Designing a helical minibinder against Mucilaginibacter LpoB

How can a small protein cover a surface on which oily side chains are interleaved with charges? This site on LpoB, a PBP1b-binding outer membrane lipoprotein, is mostly helical, with leucines, methionines and aromatic rings lying among lysines and carboxylates. A binder must shield the nonpolar groups from water without burying charges that have no partner.

Target sequence: MKKIILPIIAAFIISGCADNKAQEKAALDSVLAIHEKVMGSDESLLKNKTLLDSLLKKDTTALLKDSVTRHLSEVINADSAMDNWMHNFDADLTGKLPVERMIYLRSQKKMITKVDSQINAALLASDRYLKNMKMK

Starting binder, 87 residues: NEELDKMIEALEDMLEVIRDLIVVVKDAYEKVDAALAAMDDDDDDDEEDELIDISFSLAFILIDLFEIDKDLKTAISELRKERDDSQ

In silico complex, binder last:
Amino acid sequence: MKKIILPIIAAFIISGCADNKAQEKAALDSVLAIHEKVMGSDESLLKNKTLLDSLLKKDTTALLKDSVTRHLSEVINADSAMDNWMHNFDADLTGKLPVERMIYLRSQKKMITKVDSQINAALLASDRYLKNMKMK
Amino acid sequence: NEELDKMIEALEDMLEVIRDLIVVVKDAYEKVDAALAAMDDDDDDDEEDELIDISFSLAFILIDLFEIDKDLKTAISELRKERDDSQ
């Protein structure tokens, strides 16, 4: 199996010299599409952070403060991961070789996908928590 | 407080400008995509390379505009919180 996979990968690389630009552009498009999806969560993160901050200021019991702080921390961490990715996205891709840009874009796609997953988990948990607190 | 309301309004106006720029940059990105798709397998690899470089530059600008959009929303949220706390 590994011996068959290596020749297939080598043949793809060799025959793909004319396709490198198309693959690179598709990778860029994919990163941008995932990033735009991630930005669709921006207002929800801000809303839940604001609500959790308000609960933290109102409340007095140690157990309630602990649970609010845990959900608040996850929302803040997800928001920071989004910010860090945007701040660190390297604009100097034009100075890189096509293979270097492709490696970078594949790495960035994996990173922004993980950010998306982290955001969805933080929002799901905080939404459920806030809904239960709203029952009061 | 009227001063906080005016600051919030100014930032909301800036947010609208940023969102308009996002639309313009996305449109430019799509036009470069169309130009690339219309190119044949011809002799002008330099033109294709330039269009791809423009795509990367537009992508960077777009991500920067989204970062500014997010920062403006955060600033507006902080000012609204300060306004509410001062009542």
């Amino acid at each position: 199996m590994k011996k068959i996979i290596l020749p297939i990968i080598a043949a793809f690389i060799i025959s793909g010299c004319a396709d490198n630009k198309a693959q690179e552009k598709a990778a860029l498009d994919s990163v941008l599409a995932i990033h735009e999806k991630v930005m669709g969560s921006d207002e929800s993160l801000l809303k839940n952070k604001t609500l959790l901050d308000s609960l933290l200021k109102k409340d007095t019991t140690a157990l309630l403060k602990d649970s609010v702080t845990r959900h608040l921390s996850e929302v803040i961490n997800a928001d920071s991961a989004m910010d860090n990715w945007m701040h660190n996205f390297d604009a100097d891709l034009t100075g890189k070789l096509p293979v270097e840009r492709m490696i970078y874009l594949r790495s960035q796609k994996k990173m922004i996908t993980k950010v998306d997953s982290q955001i969805n988990a933080a929002l799901l948990a905080s939404d459920r928590y806030l809904k239960n607190m709203k029952m009061k | 407080n009227e001063e906080l309301d005016k600051m919030i309004e100014a930032l909301e106006d800036m947010l609208e400008v940023i969102r308009d720029l996002i639309v313009v940059v996305k449109d430019a990105y799509e036009k470069v995509d169309a130009a690339l798709a219309a190119m044949d397998d011809d002799d002008d690899d330099d033109e294709e390379d330039e269009l791809i470089d423009i795509s990367f530059s537009l992508a960077f600008i777009l991500i920067d505009l989204f970062e500014i959009d997010k920062d403006l929303k955060t600033a507006i949220s902080e000012l609204r919180k300060e306004r509410d706390d001062s009542q």

The binder meets the target with two helices, the second supplying most of the contacts. In each round, a replacement is made in the parent sequence, the best design so far, and compared with it. Every structure and outcome here is a computational prediction, and none is a laboratory measurement.

Round 1. E67M: a better binder, by prediction. Glu67, in the binder's second helix, rests against the target's Met86. Methionine keeps that contact and also reaches the target's His87. The gain could come from the extra packing, or from removing a carboxylate beside a nonpolar side chain and near the target's Asp83. E67M enters the parent sequence.

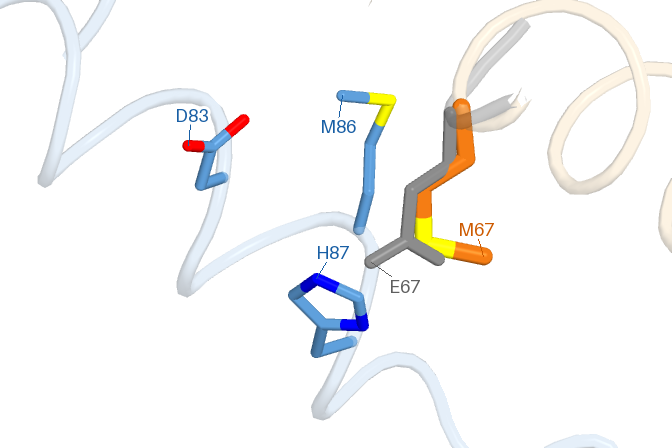
E67M beside the target's Asp83, Met86 and His87, with the old side chain in gray, the new one in orange and target residues in blue. These views use one predicted model apiece and draw its polar contacts as dashes; only those that persist from model to model count as bonds in the text.

Round 2. Consider L36K. Relative to the parent sequence, predicted affinity is neither raised nor lowered. Leu36, in the binder's first helix, lies against the target's Lys25, whereas lysine finds no lasting partner. The binder's Ile52 and Ser55 also lose contacts, while its Phe56 and Phe66 gain some. The leucine's contribution appears small or easily made up elsewhere, and the parent sequence stands.

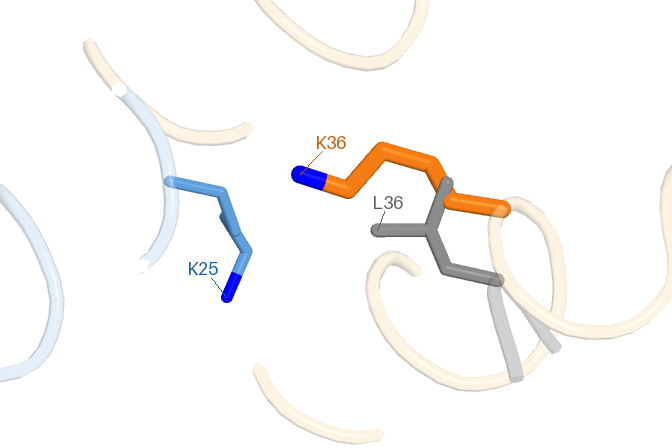
L36K and the target's Lys25.

Round 3. Y29D is worth a look, because it doesn't move predicted binding despite a sharp change in chemistry. Tyr29, in the binder's first helix, hydrogen-bonds to the target's Lys25 and Asp29 and packs against its Leu32. Aspartate gives up the packing and sits near the like charge of the target's Asp29, but forms a salt bridge with Lys25. These effects may roughly cancel. Tyrosine stays.

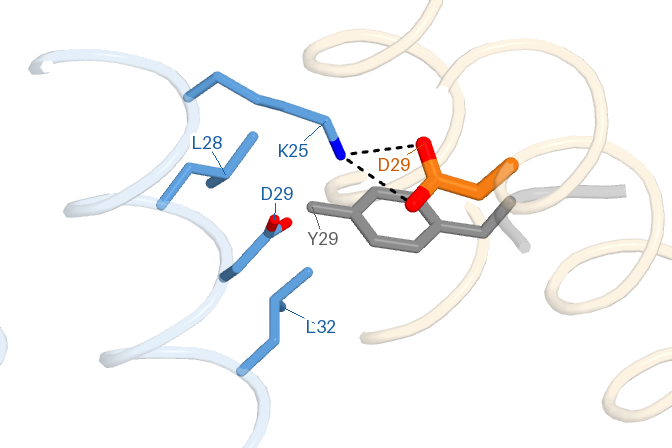
Y29D with the target's Lys25, Leu28, Asp29 and Leu32.

Round 4. If I63T is applied to the binder, binding is predicted to go down sharply. Ile63, in the second helix, occupies a largely nonpolar pocket formed by the target's Leu32, His35, Trp85, Met86 and Phe89. Threonine retains only His35 and Phe89. Being smaller and carrying a hydroxyl, it probably underfills the pocket and brings a polar group where it is poorly satisfied. The replacement is dropped.

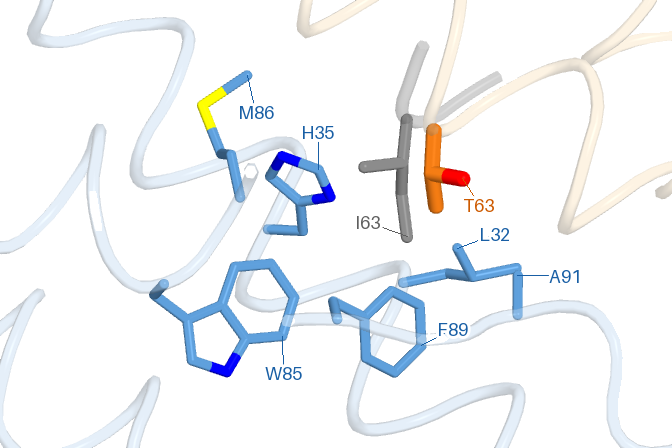
I63T among the target's Leu32, His35, Trp85, Met86, Phe89 and Ala91.

Round 5. I63W: a much worse binder, by prediction. Tryptophan reaches the target's Val31 and Ala91 but loses Met86. Farther along the helix, the binder's Lys70 loses its packing on the target's Met39 and its salt bridge to Asp83. The bulky ring seems to shift the helix, so together with the threonine result this suggests a pocket that selects for size and shape. Ile63 is kept.

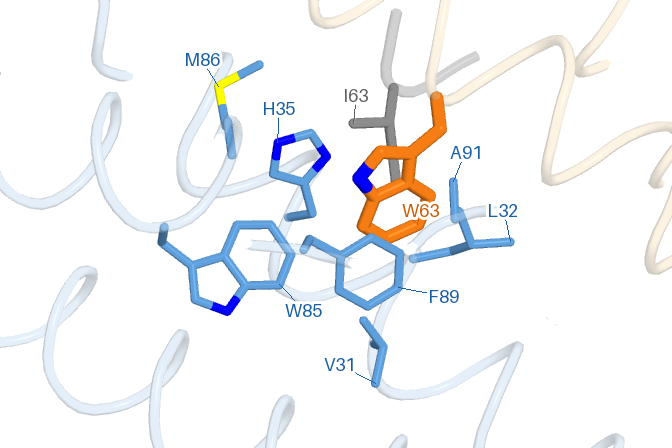
I63W among the target's Val31, Leu32, His35, Trp85, Met86, Phe89 and Ala91.

Round 6. Consider R19A. Computed affinity stays level with that of the parent sequence. Arg19, in the binder's first helix, forms a salt bridge with the target's Glu43, which alanine cannot replace. Surface ion pairs often contribute little because water solvates the separated charges well, and Glu43 still has the binder's Lys73 as a partner. Either may explain the tolerance. Arginine remains.

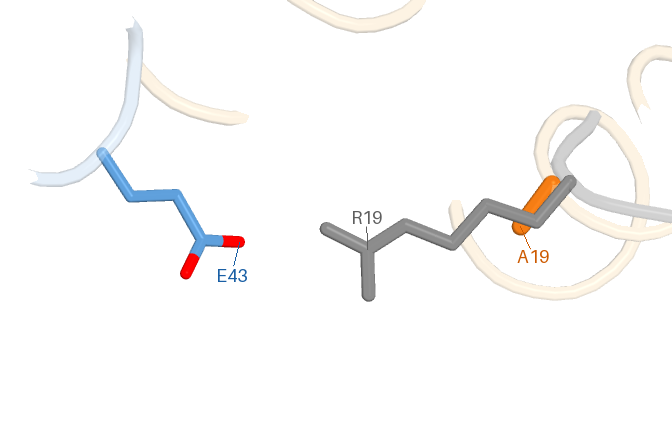
R19A and the target's Glu43.

Round 7. M67G is worth a look, because it leaves predicted binding about where it was. The binder's Met67 packs against the target's Met86 and His87, while glycine only grazes Met86. This refines round 1: if methionine's packing can go at so little cost, the earlier gain more likely came from removing the glutamate. Met67 stays in the parent sequence.

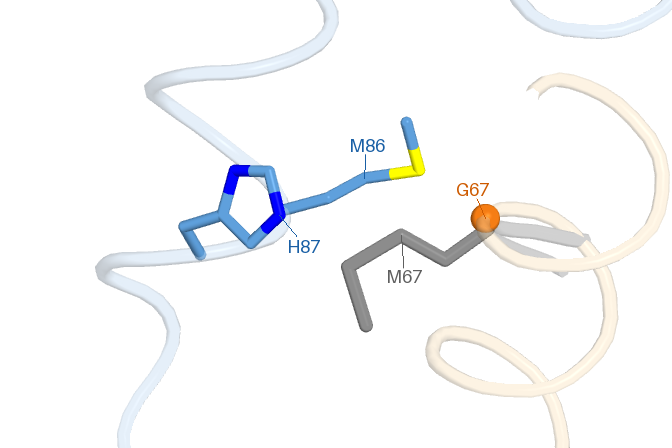
M67G beside the target's Met86 and His87.

Round 8. If K70Y is applied, modelled binding falls steeply. Lys70, in the binder's second helix, lays its chain along the target's Met39, Asp42 and Met82 and pairs its charge with Asp79 and Asp83. Tyrosine keeps the packing and adds Met86, but offers only a hydrogen bond to Asp79 in place of the salt bridges. The binder's Ile63 also loses touch with the target's Trp85 and Met86. A neutral ring seems a poor substitute for a cation among these acids, and lysine is retained.

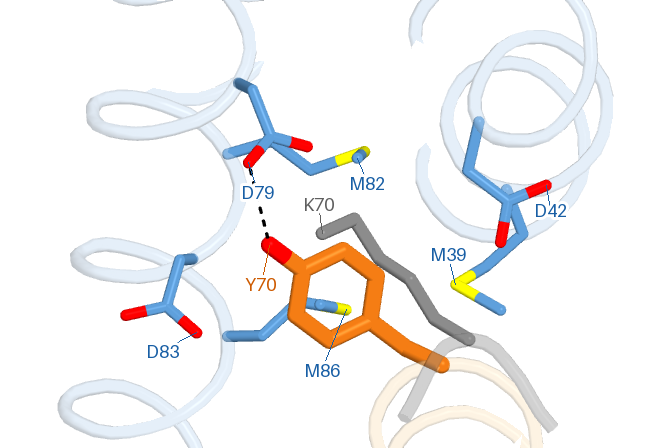
K70Y with the target's Met39, Asp42, Asp79, Met82, Asp83 and Met86.

Round 9. R19Y: no predicted change in binding. The binder again gives up its salt bridge from Arg19 to the target's Glu43, and tyrosine settles against nothing on the target. With both a small side chain and a large one tolerated, this position looks peripheral. The parent sequence is unchanged.

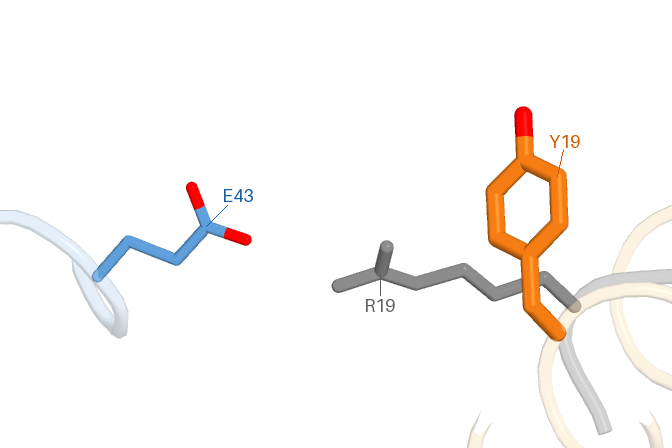
R19Y and the target's Glu43.

Round 10. Consider D33Y. Expected affinity is neither higher nor lower than before. Asp33, in the binder's first helix, pairs with the target's Lys25 but lies near the target's negative Asp29. Tyrosine removes both the attraction and the repulsion and leans on Lys25 instead, while the binder's Tyr29 loses its hydrogen bond to that lysine. The trade appears even, and it is not carried forward.

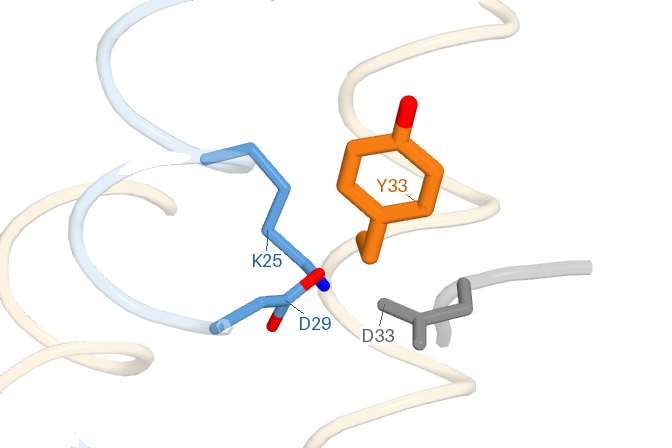
D33Y with the target's Lys25 and Asp29.

Round 11. I52T is worth a look, because it impairs predicted binding to the target. Ile52, in the binder's second helix, packs against the target's Lys21. Threonine does so too, and the binder's Ser55 even gains a hydrogen bond to the target's Lys25, so the contacts do not explain the loss. A polar group may simply be unwelcome here. Isoleucine stays.

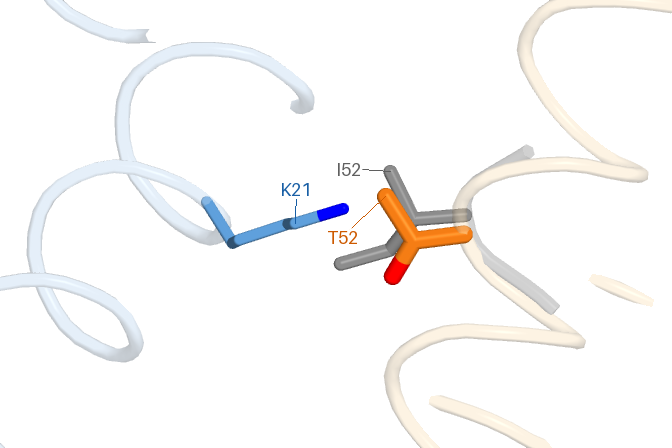
I52T and the target's Lys21.

Round 12. If Y29H is applied, binding is expected to drop a long way. Histidine loses the tyrosine's hydrogen bonds and only brushes the target's Asp29 and Leu32. The second helix is affected too, as the binder's Phe56 and Ala59 lose the target's Leu105 and Leu32, respectively. Tyrosine and aspartate both engage the target's Lys25 and histidine does not, which may be the distinction, although round 10 tolerates losing that hydrogen bond. Tyr29 is kept.

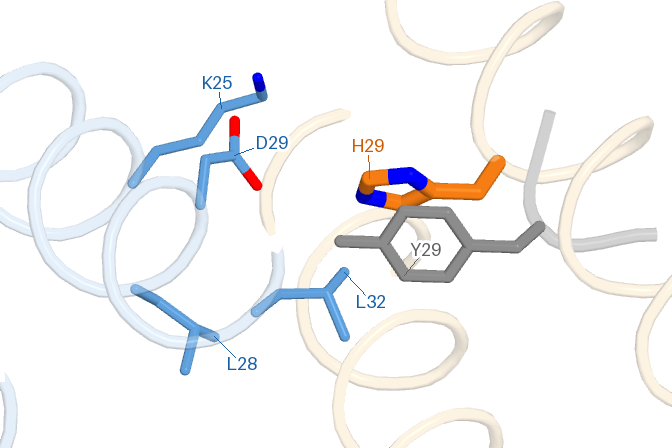
Y29H with the target's Lys25, Leu28, Asp29 and Leu32.

Round 13. K70I: a far worse binder, by prediction. The complex cannot be modelled with confidence, so there are no new contacts to read. Isoleucine is nonpolar, like the stem of the binder's Lys70, but it is shorter and offers nothing to the target's Asp79 and Asp83. As with tyrosine, the missing charge is a likely cause. The replacement is discarded.

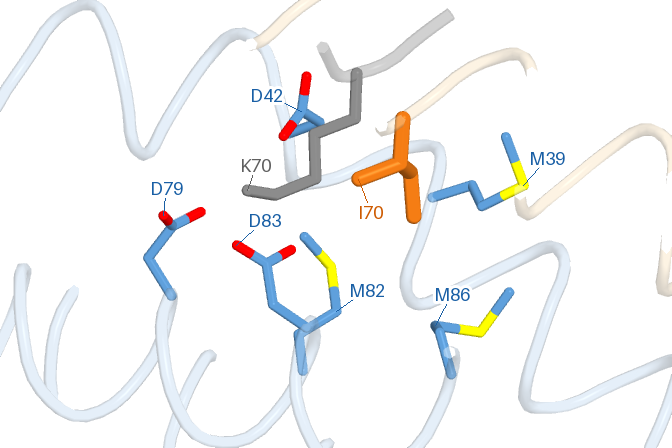
K70I with the target's Met39, Asp42, Asp79, Met82, Asp83 and Met86.

Round 14. Consider K70E. Relative to the parent sequence, predicted affinity is greatly lowered, and again no reliable binding arrangement emerges. Glutamate would put a negative charge among the target's Asp42, Asp79 and Asp83, where repulsion is expected. Aromatic, aliphatic and acidic replacements all fare badly, which points to a need for lysine's positive charge on a long, flexible chain. Lys70 stays.

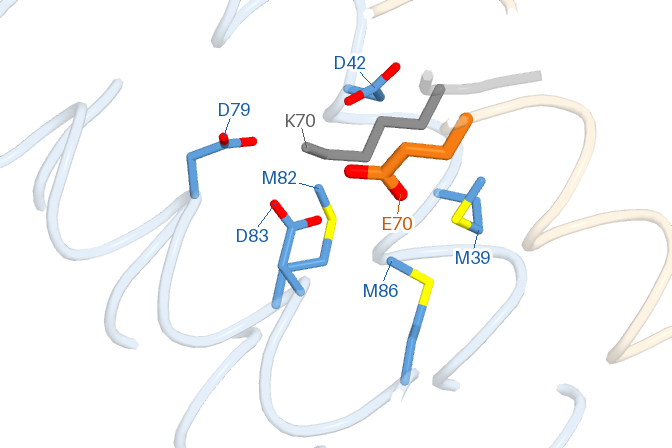
K70E with the target's Met39, Asp42, Asp79, Met82, Asp83 and Met86.

Round 15. I52V is worth a look, because it doesn't shift computed binding. Valine lacks the steady contact that the binder's Ile52 makes with the target's Lys21. Threonine, nearly the same shape as valine, keeps that contact yet does worse. Nonpolar character therefore seems to matter more than the contact itself, perhaps for the binder's own packing. The parent sequence stands.

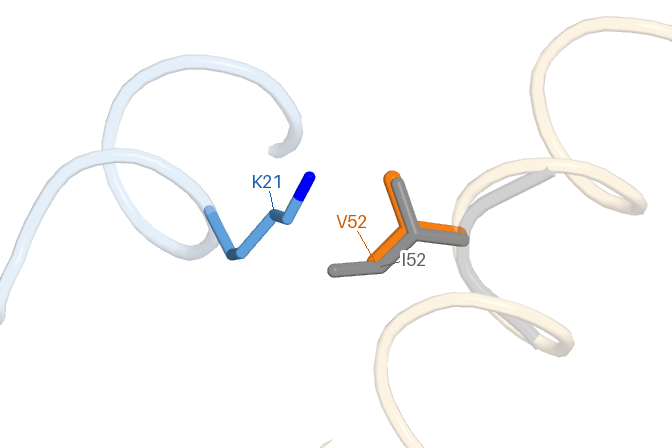
I52V and the target's Lys21.

Round 16. If F56Y is applied, binding is predicted to go up. Phe56, in the binder's second helix, packs against the target's Glu24, Leu28, Leu93 and Leu105. Tyrosine keeps all of this, adds a hydrogen bond to Glu24 and touches Arg101. Phenylalanine also reaches Arg101 in some models, so the hydrogen bond is the likelier source of the gain: the ring still covers the leucines while its hydroxyl finds a polar partner. F56Y is carried forward.

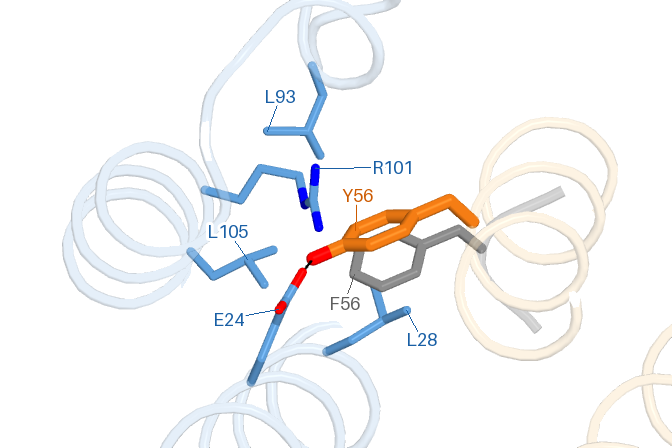
F56Y among the target's Glu24, Leu28, Leu93, Arg101 and Leu105.

The best design overall is F56Y+E67M. It is predicted to bind far better than the starting binder, and its interface is modelled with confidence.

Final sequence: NEELDKMIEALEDMLEVIRDLIVVVKDAYEKVDAALAAMDDDDDDDEEDELIDISYSLAFILIDLFMIDKDLKTAISELRKERDDSQ

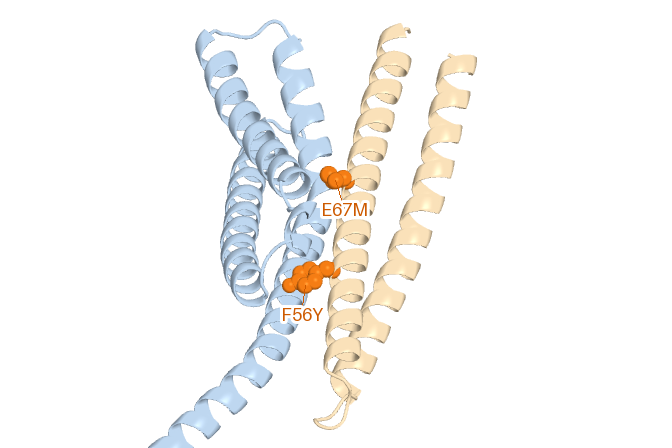
The whole final complex, with the target in pale blue, the binder in pale orange and the side chains changed by F56Y+E67M as orange spheres.

What does this target want from a binder? The predictions favor an interface carried by positions 56, 63 and 70 of the binder's second helix. At 56 they favor tyrosine, which covers the target's leucines and hydrogen-bonds to its Glu24. At 63 they favor isoleucine, a medium-sized nonpolar side chain for the pocket around the target's Trp85 and Phe89. At 70 they favor lysine, paired with the target's Asp79 and Asp83.

In support, the predictions favor a nonpolar residue at binder position 52, an uncharged one at 67, and tyrosine or aspartate at 29, facing the target's Lys25. Binder positions 19, 33 and 36 tolerate the replacements tried. The choices they disfavor are threonine or tryptophan at 63, loss of the positive charge at 70, histidine at 29 and, less severely, threonine at 52 and glutamate at 67.